# Tuning a minibinder against the ribonuclease VapC

The target, the bacterial ribonuclease VapC: MLRAVIDTHALIWYLYGDSRLSLTARNFIEQVAEAGDQLAVSAITLAEMVYLGERERINPQTLERLIAEMASESTLLVEIPLNVAAVLTLKDVPRDIVPELPDRIITATAVSLKLPIITRDRKIQASAISVIW

The starting binder, a helical miniprotein of 69 residues: NEEEELYARQIRRQIRIIDRFGADDEEAEKVLKKFLKEIESSKLSKYFSEEEIEKLREIIEKFERRRRQ

Folding the sequences together gives this model.
């Protein structure tokens, strides 16, 4: 069962063991994993990780390892493609509140799936969606 | 007890994730060393085999080696 959408930075911090991931977010992720449930990863997050790897802001191999992990029988993380439902939902994520298109797409995905979003950015909360942090 | 066993499974998952994805930085090494101390100094040791503990030491050494470069 999908329990939340995880944003790009929260996912990277989880994978890296980075303390910038809040204790609340980490505990939630562990509870999802223990229940055998799943977190949704937007395809736009994967695209952002390509960009970050090209700029050497993260290890370029991180994305390759993540894709292999999601293809395995270990299924905590599930890719969600950008579909028409998420695109139409962009209208519910005002640009003046969430100005960057990648963040809007990730937020719109969470809204369309009726799921909370794991993110440090509290201004996404103004989109009538629960934030886990 | 059940809470200890759950925490041990969470630690095991986090070690695997950090081993596979961890960056060459001080933070990953610090987290792994904290886990090692908790395993060795508490009731958690009964949930980890000697092989698992040795593997964790090897992972920590891997991160130490990469950081020193």
């Amino acid at each position: 069962m999908l329990r939340a959408v995880i944003d790009t930075h929260a996912l990277i911090w989880y994978l890296y063991g980075d303390s910038r991931l809040s204790l609340t977010a980490r505990n939630f992720i562990e509870q999802v994993a223990e229940a055998g449930d799943q977190l949704a990863v937007s395809a736009i997050t994967l695209a952002e990780m390509v960009y970050l790897g090209e700029r050497e802001r993260i290890n370029p191999q991180t994305l390759e390892r993540l894709i292999a992990e999601m293809a395995s029988e270990s299924t905590l993380l599930v890719e969600i493609p950008l579909n028409v439902a998420a695109v139409l939902t962009l209208k519910d994520v005002p640009r003046d509140i969430v100005p960057e298109l990648p963040d809007r797409i990730i937020t719109a995905t969470a809204v369309s799936l009726k799921l909370p979003i794991i993110t440090r950015d509290r201004k996404i909360q103004a989109s009538a969606i629960s934030v886990i942090w | 007890n059940e809470e200890e066993e759950l925490y041990a499974r969470q630690i095991r998952r986090q070690i695997r994730i950090i081993d596979r994805f961890g960056a060459d930085d001080e933070e990953a090494e610090k987290v792994l060393k904290k886990f090692l101390k908790e395993i060795e100094s508490s009731k958690l040791s009964k949930y980890f085999s000697e092989e698992e503990i040795e593997k964790l030491r090897e992972i920590i050494e891997k991160f130490e080696r990469r950081r020193r470069q």

The site was largely helical. The target offered acidic side chains at E30, E34 and E69, arginines at R26 and R65, and a hydrophobic surface around Y14, L15, Y16 and L66, beside a loop bearing G17 and D18. The binder met it with its first helix, the following loop and the start of its second helix. All structures and binding effects described here were computed, not measured.

Each trial mutated the working design, meaning the best binder up to that point. Mutations always refer to the binder.

## Trial 1: Q14R and E27N

The binder's Q14, in the first helix, grazed target R26 and E30. Its E27, in the second, lay against target D18 and hydrogen-bonded to S19. Predicted binding was stronger for the double mutant, which became the working design.

The new arginine packed against target R26 and E30, despite sharing the former's charge, and the asparagine hydrogen-bonded to the backbone of target Y16 and G17. Removing a carboxylate from beside an aspartate plausibly helped, though neither mutation was tested alone.

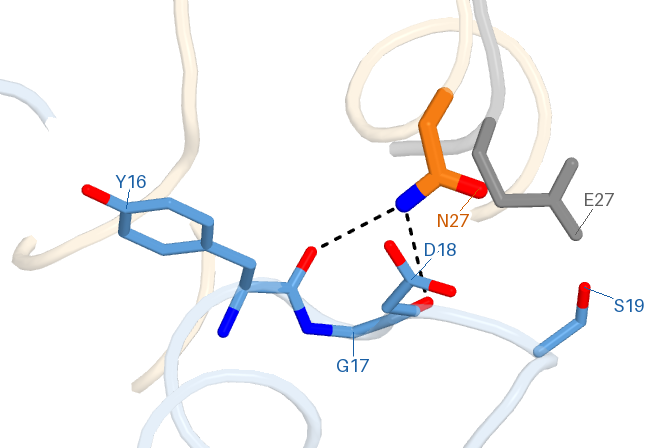
E27N beside target Y16, G17, D18 and S19, with the old side chain gray, the new one orange and target residues blue. Each close-up shows one of several predicted models, with close polar atoms joined by dashes; the text goes by what most predictions agree on, which may be fewer bonds.

## Trial 2: R16L, A23G and N27D

The binder's R16 formed a salt bridge with target E69, A23 in the loop rested on target Y16, and N27 held the target backbone. With these mutations, the modelled complex was less stable.

Neither the leucine nor the glycine kept a steady contact. The aspartate, whose charged side chain cannot donate a hydrogen bond, sat near target D18. Both that repulsion and the missing salt bridge probably cost something.

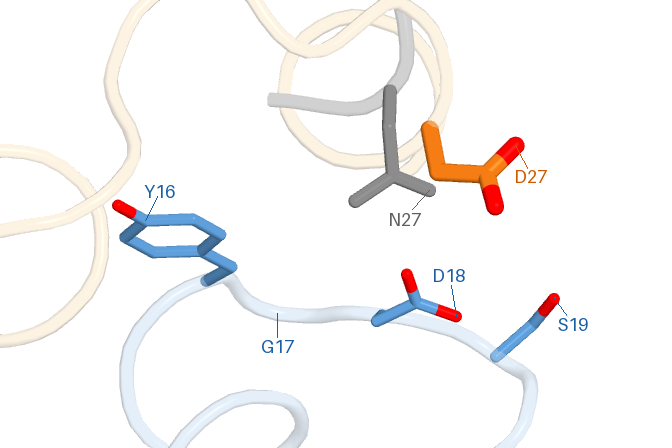
N27D with target Y16, G17, D18 and S19.

## Trial 3: L6R and Q10R

Early in the binder's first helix, L6 lay against target E34 and Q10 against target E30. The two arginines were predicted to be highly detrimental to binding.

The binder shifted. Its R10 paired with target E34, which R6 only brushed, while its R9 and R13 lost their salt bridges to that glutamate. The added charge seemed to compete for a partner already taken.

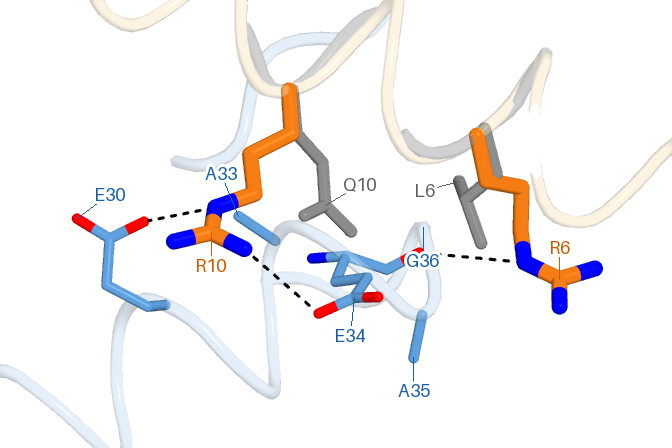
Q10R and L6R near target E30, A33 and E34, with the old binder laid onto the new pose.

## Trial 4: R9E, I17V, R20H and F21V

The binder's R9 paired with target E34, I17 touched target L15, and R20 bonded to target R65 and E69. Its F21 nestled among target L15, R65, L66 and E69. The prediction for this set was a severe impairment.

No reliable binding pose emerged. A glutamate facing a glutamate and smaller hydrophobic side chains were both plausible causes, but could not be separated.

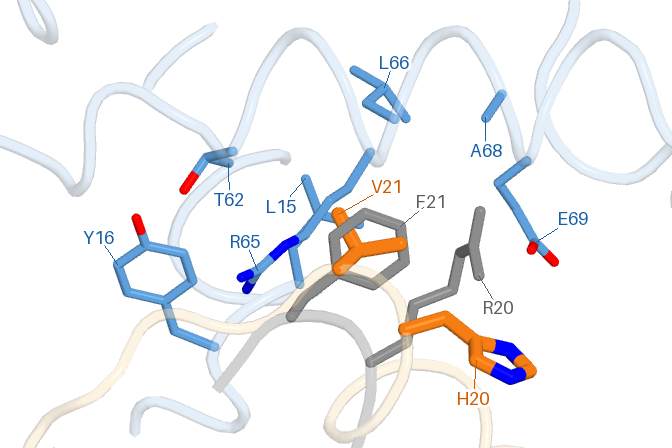
F21V and R20H with target L15, R65, L66 and E69.

## Trial 5: Q10L and R14Q

The binder's Q10 and R14 both leaned on target E30, and R14 also on target R26. The variant's computed binding was weaker than the working design's.

The leucine still touched target E30, and the restored glutamine hydrogen-bonded to target R26 and the Y14 backbone. Other contacts rearranged, and binder R16 lost its salt bridge to target E69. The new hydrogen bonds apparently did not make up for the losses.

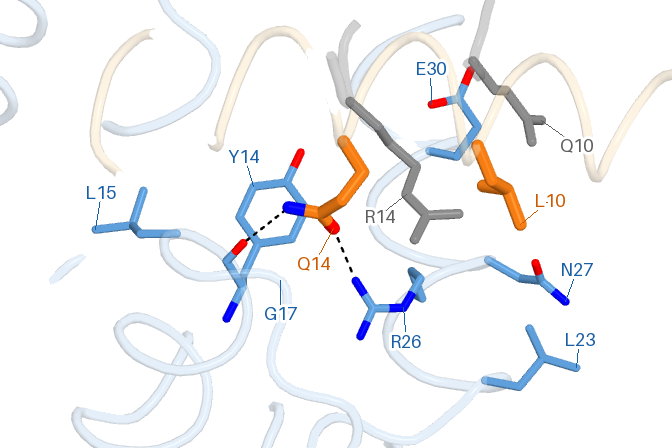
R14Q and Q10L with target Y14, G17, R26 and E30.

## Trial 6: Q10R and N27D

The binder's Q10 lay against target E30, and N27 bonded to the backbone of target Y16 and G17. Revisiting these two mutations together gave a less stable predicted complex.

The arginine stayed on target E30, but the aspartate had no lasting contact. As in trial 3, binder R9 and R13 let go of target E34, suggesting that arginine at position 10 disturbed its neighbours.

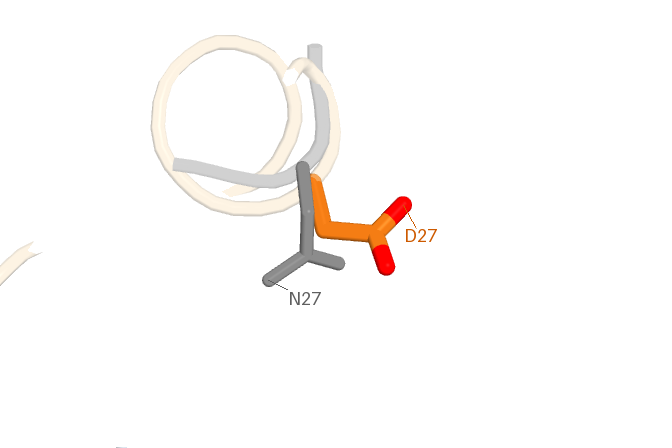
N27D with the old binder laid onto the new pose and no target residue close enough to draw.

## Trial 7: L6M, Q10E and R13Y

The binder's L6 and Q10 touched target E34 and E30 respectively, while R13 bridged both glutamates and lay against target A33. These mutations were expected to harm binding badly.

The variant could not be placed with confidence. Removing a cation and adding an anion opposite an acidic patch was the likely trouble.

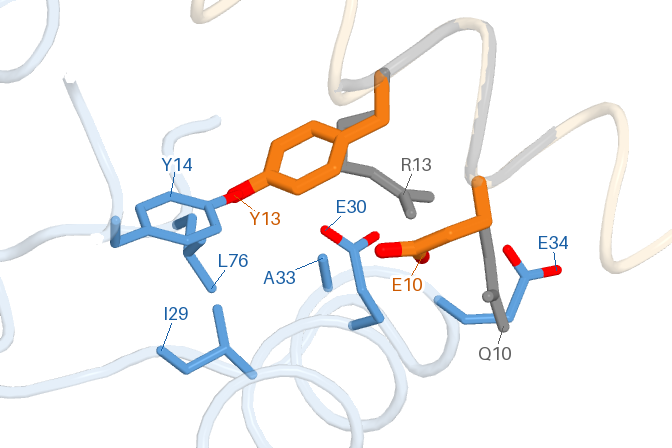
R13Y and Q10E near target E30, A33 and E34, with the variant laid onto the earlier pose.

## Trial 8: L6K and R20K

The binder's L6 rested on target E34. Its R20 paired with target E69 and hydrogen-bonded to target R65, both through its own backbone and to the target's. The lysines were a predicted improvement and were carried forward.

Binder K6 only skimmed target E34, while K20 kept the salt bridge and the bond from its own backbone. Lysine may suit the acidic surroundings better than leucine, but arginine at position 6 had fared poorly alongside Q10R, and the contacts did not explain the gain.

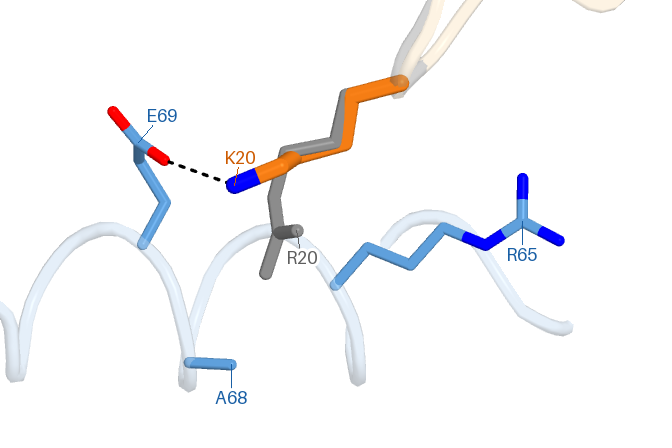
R20K with target R65, A68 and E69.

## Trial 9: I17Q, K20T, F21L and A23K

The binder's I17, F21 and A23 covered the hydrophobic surface around target Y14, L15, Y16 and L66, and K20 paired with target E69. Predicted binding fell far below that of the working design.

There was no dependable pose to inspect. A polar residue at 17 and the loss of the ring at 21 could both have weakened the hydrophobic contact.

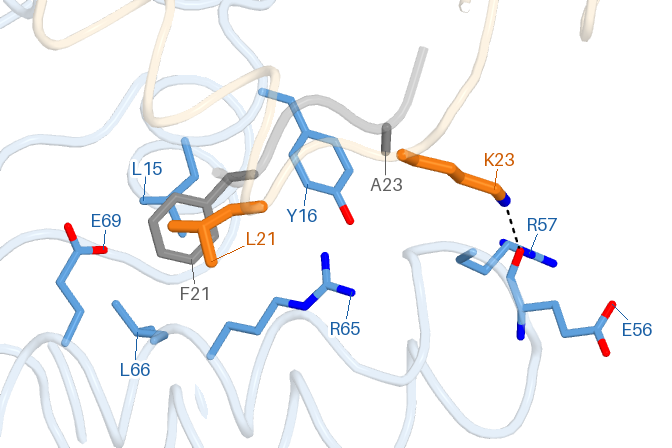
F21L and A23K with target L15, Y16, R65 and L66.

## Trial 10: K6H, I17V, I18A and A23L

The binder's K6 grazed target E34, I17 lay on target Y14 and L15, I18 on target G17, and A23 on target Y16. The mutated complex was modelled as much less stable.

The histidine and valine kept their predecessors' contacts, but the alanine scarcely reached target L15. The leucine settled against target N59, Q61, T62 and R65, and binder R13 lost its salt bridge to target E34. Shrinking position 18 while enlarging 23 may have upset the fit.

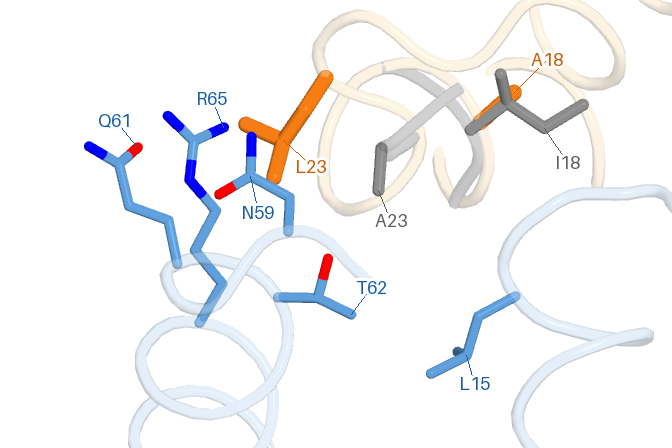
A23L and I18A with target L15, N59, T62 and R65, with the old binder laid onto the new pose.

## Trial 11: R13K, R14W, K20N and N27Y

The binder's R13 bridged target E30 and E34, R14 lay on target R26 and E30, K20 paired with target E69, and N27 held the target backbone. Together, the replacements were predicted to be very damaging.

No convincing pose was found. Polar contacts had been altered all along the interface and bulky rings added, so no single cause stood out.

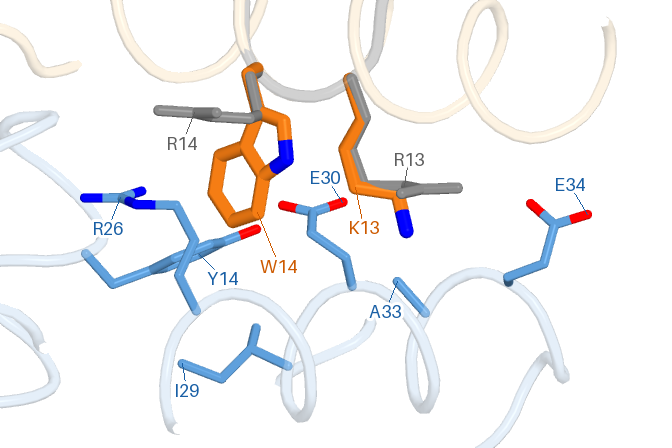
R14W and R13K near target R26, E30 and E34, with the variant laid onto the earlier pose.

## Trial 12: N1S, Q10I, A23G and S42T

The binder's Q10 touched target E30 and A23 touched target Y16, while N1 and S42, both in loops, made no steady contact. This set was a predicted gain and became the working design.

The isoleucine spanned target E30 and E34, presumably against their aliphatic stems, and binder R9 now packed on that E34 as well. The glycine just brushed target Y16, and the other two stayed clear. Better packing at position 10 was plausible but unproven, as leucine there had been part of a weaker variant.

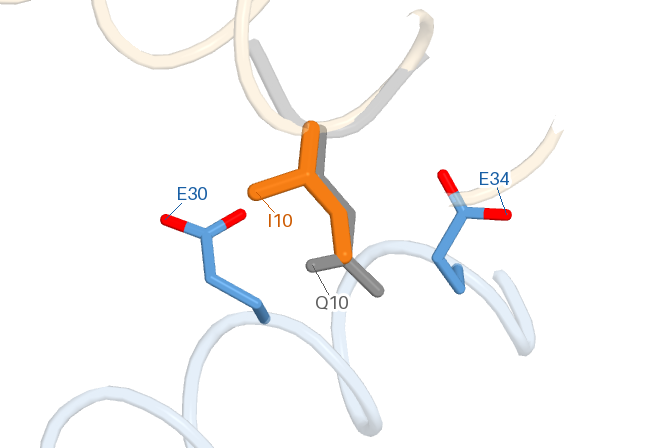
Q10I with target E30 and E34.

## Trial 13: R9Q, R14A, I17S and G23Q

The binder's R9 paired with target E34, R14 lay on target R26 and E30, I17 on target L15, and G23 grazed target Y16. Computed binding was far weaker for this variant.

Its pose was uncertain. Giving up a salt bridge and the packing of two large side chains probably left too little to hold the helix.

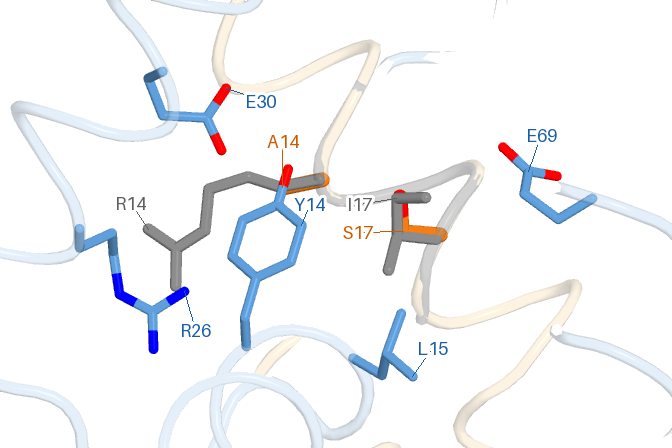
R14A and I17S near target L15, R26 and E30, with the variant laid onto the earlier pose.

## Trial 14: F21L, G23S and N27E

The binder's F21 sat among target L15, Y16, R65, L66 and E69, while G23 skimmed target Y16 and N27 bonded to its backbone. These mutations were expected to destabilize the complex greatly.

No trustworthy pose resulted. Glutamate at 27 had been compatible with a pose in the starting binder, which cast more suspicion on the lost aromatic ring.

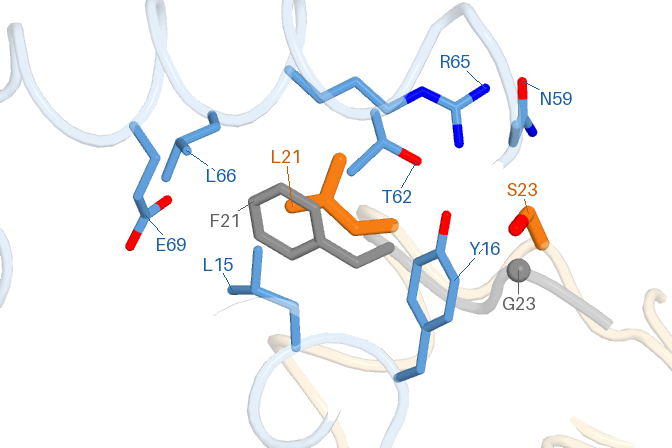
F21L and G23S near target L15, Y16, R65 and L66, with the variant laid onto the earlier pose.

## Trial 15: K20Y and K43P

The binder's K20 paired with target E69 and bonded through its backbone to target R65, while K43, in the third helix, had no regular contact. The mutations were predicted to be about neutral and were not kept.

The tyrosine preserved the backbone bond and packed against target R65, and the proline stayed off the target. Packing may have compensated for the missing salt bridge.

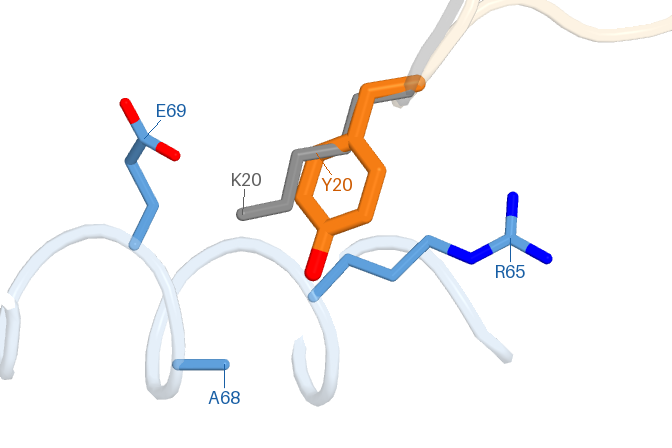
K20Y with target R65, A68 and E69.

## Trial 16: R12K, D19N and D25P

The binder's R12 and D19, in the first helix, and D25, at the start of the second, had no steady hold on the target. The prediction was an improvement, and this became the working design.

The replacements made no steady contact either, although binder I17 regained its packing on target Y14. Proline often suits a helix's first turn, and shedding negative charge might have helped, but the contacts left the gain largely unexplained.

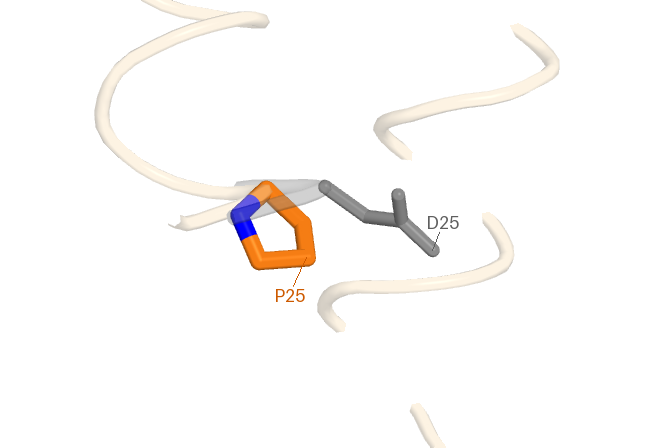
D25P, with no target residue close enough to draw.

## Trial 17: R14D and F21Q

The binder's R14 lay on target R26 and E30, and F21 on target L15, Y16, R65 and L66. Modelled binding dropped sharply.

The variant had no well-defined pose. Aspartate would face target E30 and glutamine would sit on a hydrophobic surface, and either could have been responsible.

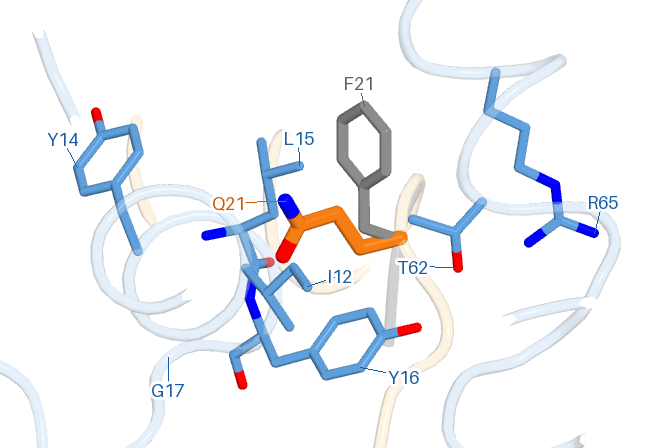
F21Q near target L15, Y16 and R65, with the variant laid onto the earlier pose.

## Trial 18: F21I and G22R

The binder's F21 filled the space among target L15, Y16, R65 and L66, and G22 in the loop lightly touched the first two. With both replaced, the predicted complex was far less stable.

The binder moved, and the isoleucine reached only target L15. The arginine packed on target R65 and took over the backbone hydrogen bond from binder K20, while binder I18 left target G17. Isoleucine seemed too small for the space, though replacing a flexible glycine may also have hurt.

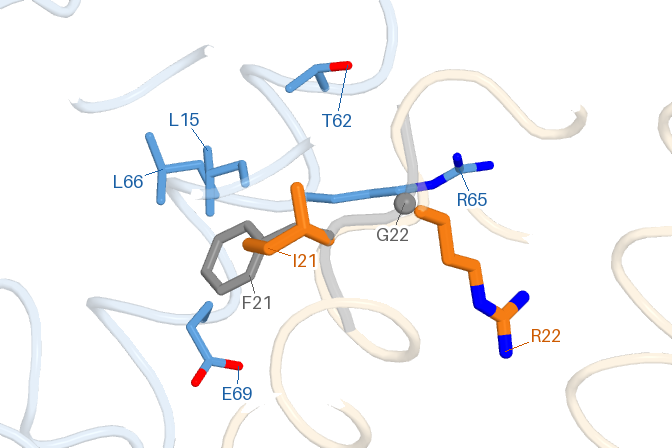
F21I and G22R with target L15, R65 and L66, with the old binder laid onto the new pose.

## The final design

The best design came from trial 16 and carried N1S, L6K, Q10I, R12K, Q14R, D19N, R20K, A23G, D25P, E27N and S42T. It had a confidently modelled interface and was predicted to bind far better than the starting binder.

Its sequence: SEEEEKYARIIKRRIRIINKFGGDPENAEKVLKKFLKEIESTKLSKYFSEEEIEKLREIIEKFERRRRQ

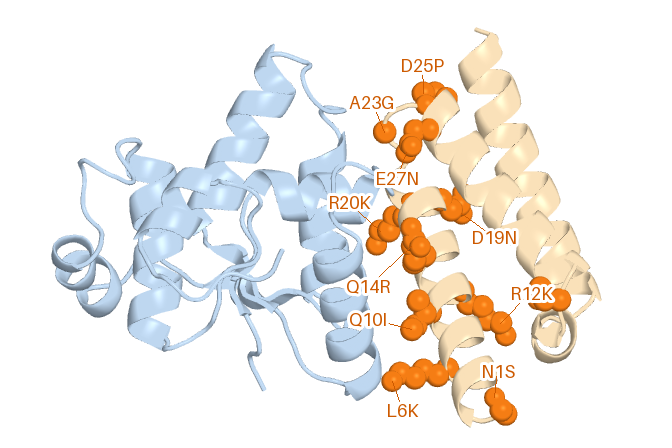
The final complex, with the target pale blue, the binder pale orange and side chains that differ from the start as orange spheres.

## What VapC wants from a binder

The predictions favored a hydrophobic anchor, with binder F21 against target L15, Y16, R65 and L66, supported by I17 and I18. Every variant lacking the phenylalanine fared much worse, although each carried other mutations too.

They also favored cations opposite the target's glutamates: binder R9 and R13 at target E30 and E34, and binder R16 at target E69. The best design had lysine at binder position 6, isoleucine at 10 and arginine at 14. Position 20 took lysine or tyrosine about equally well, each keeping the backbone bond to target R65. At position 27, a neutral asparagine suited the backbone of target Y16 and G17.

With the caution that all mutations were tested in groups, the predictions argued against acids at binder positions 9, 10, 14 and 27, an extra arginine at 10, smaller or polar residues at 17, 18 and 21, and bulky side chains at 22 and 23.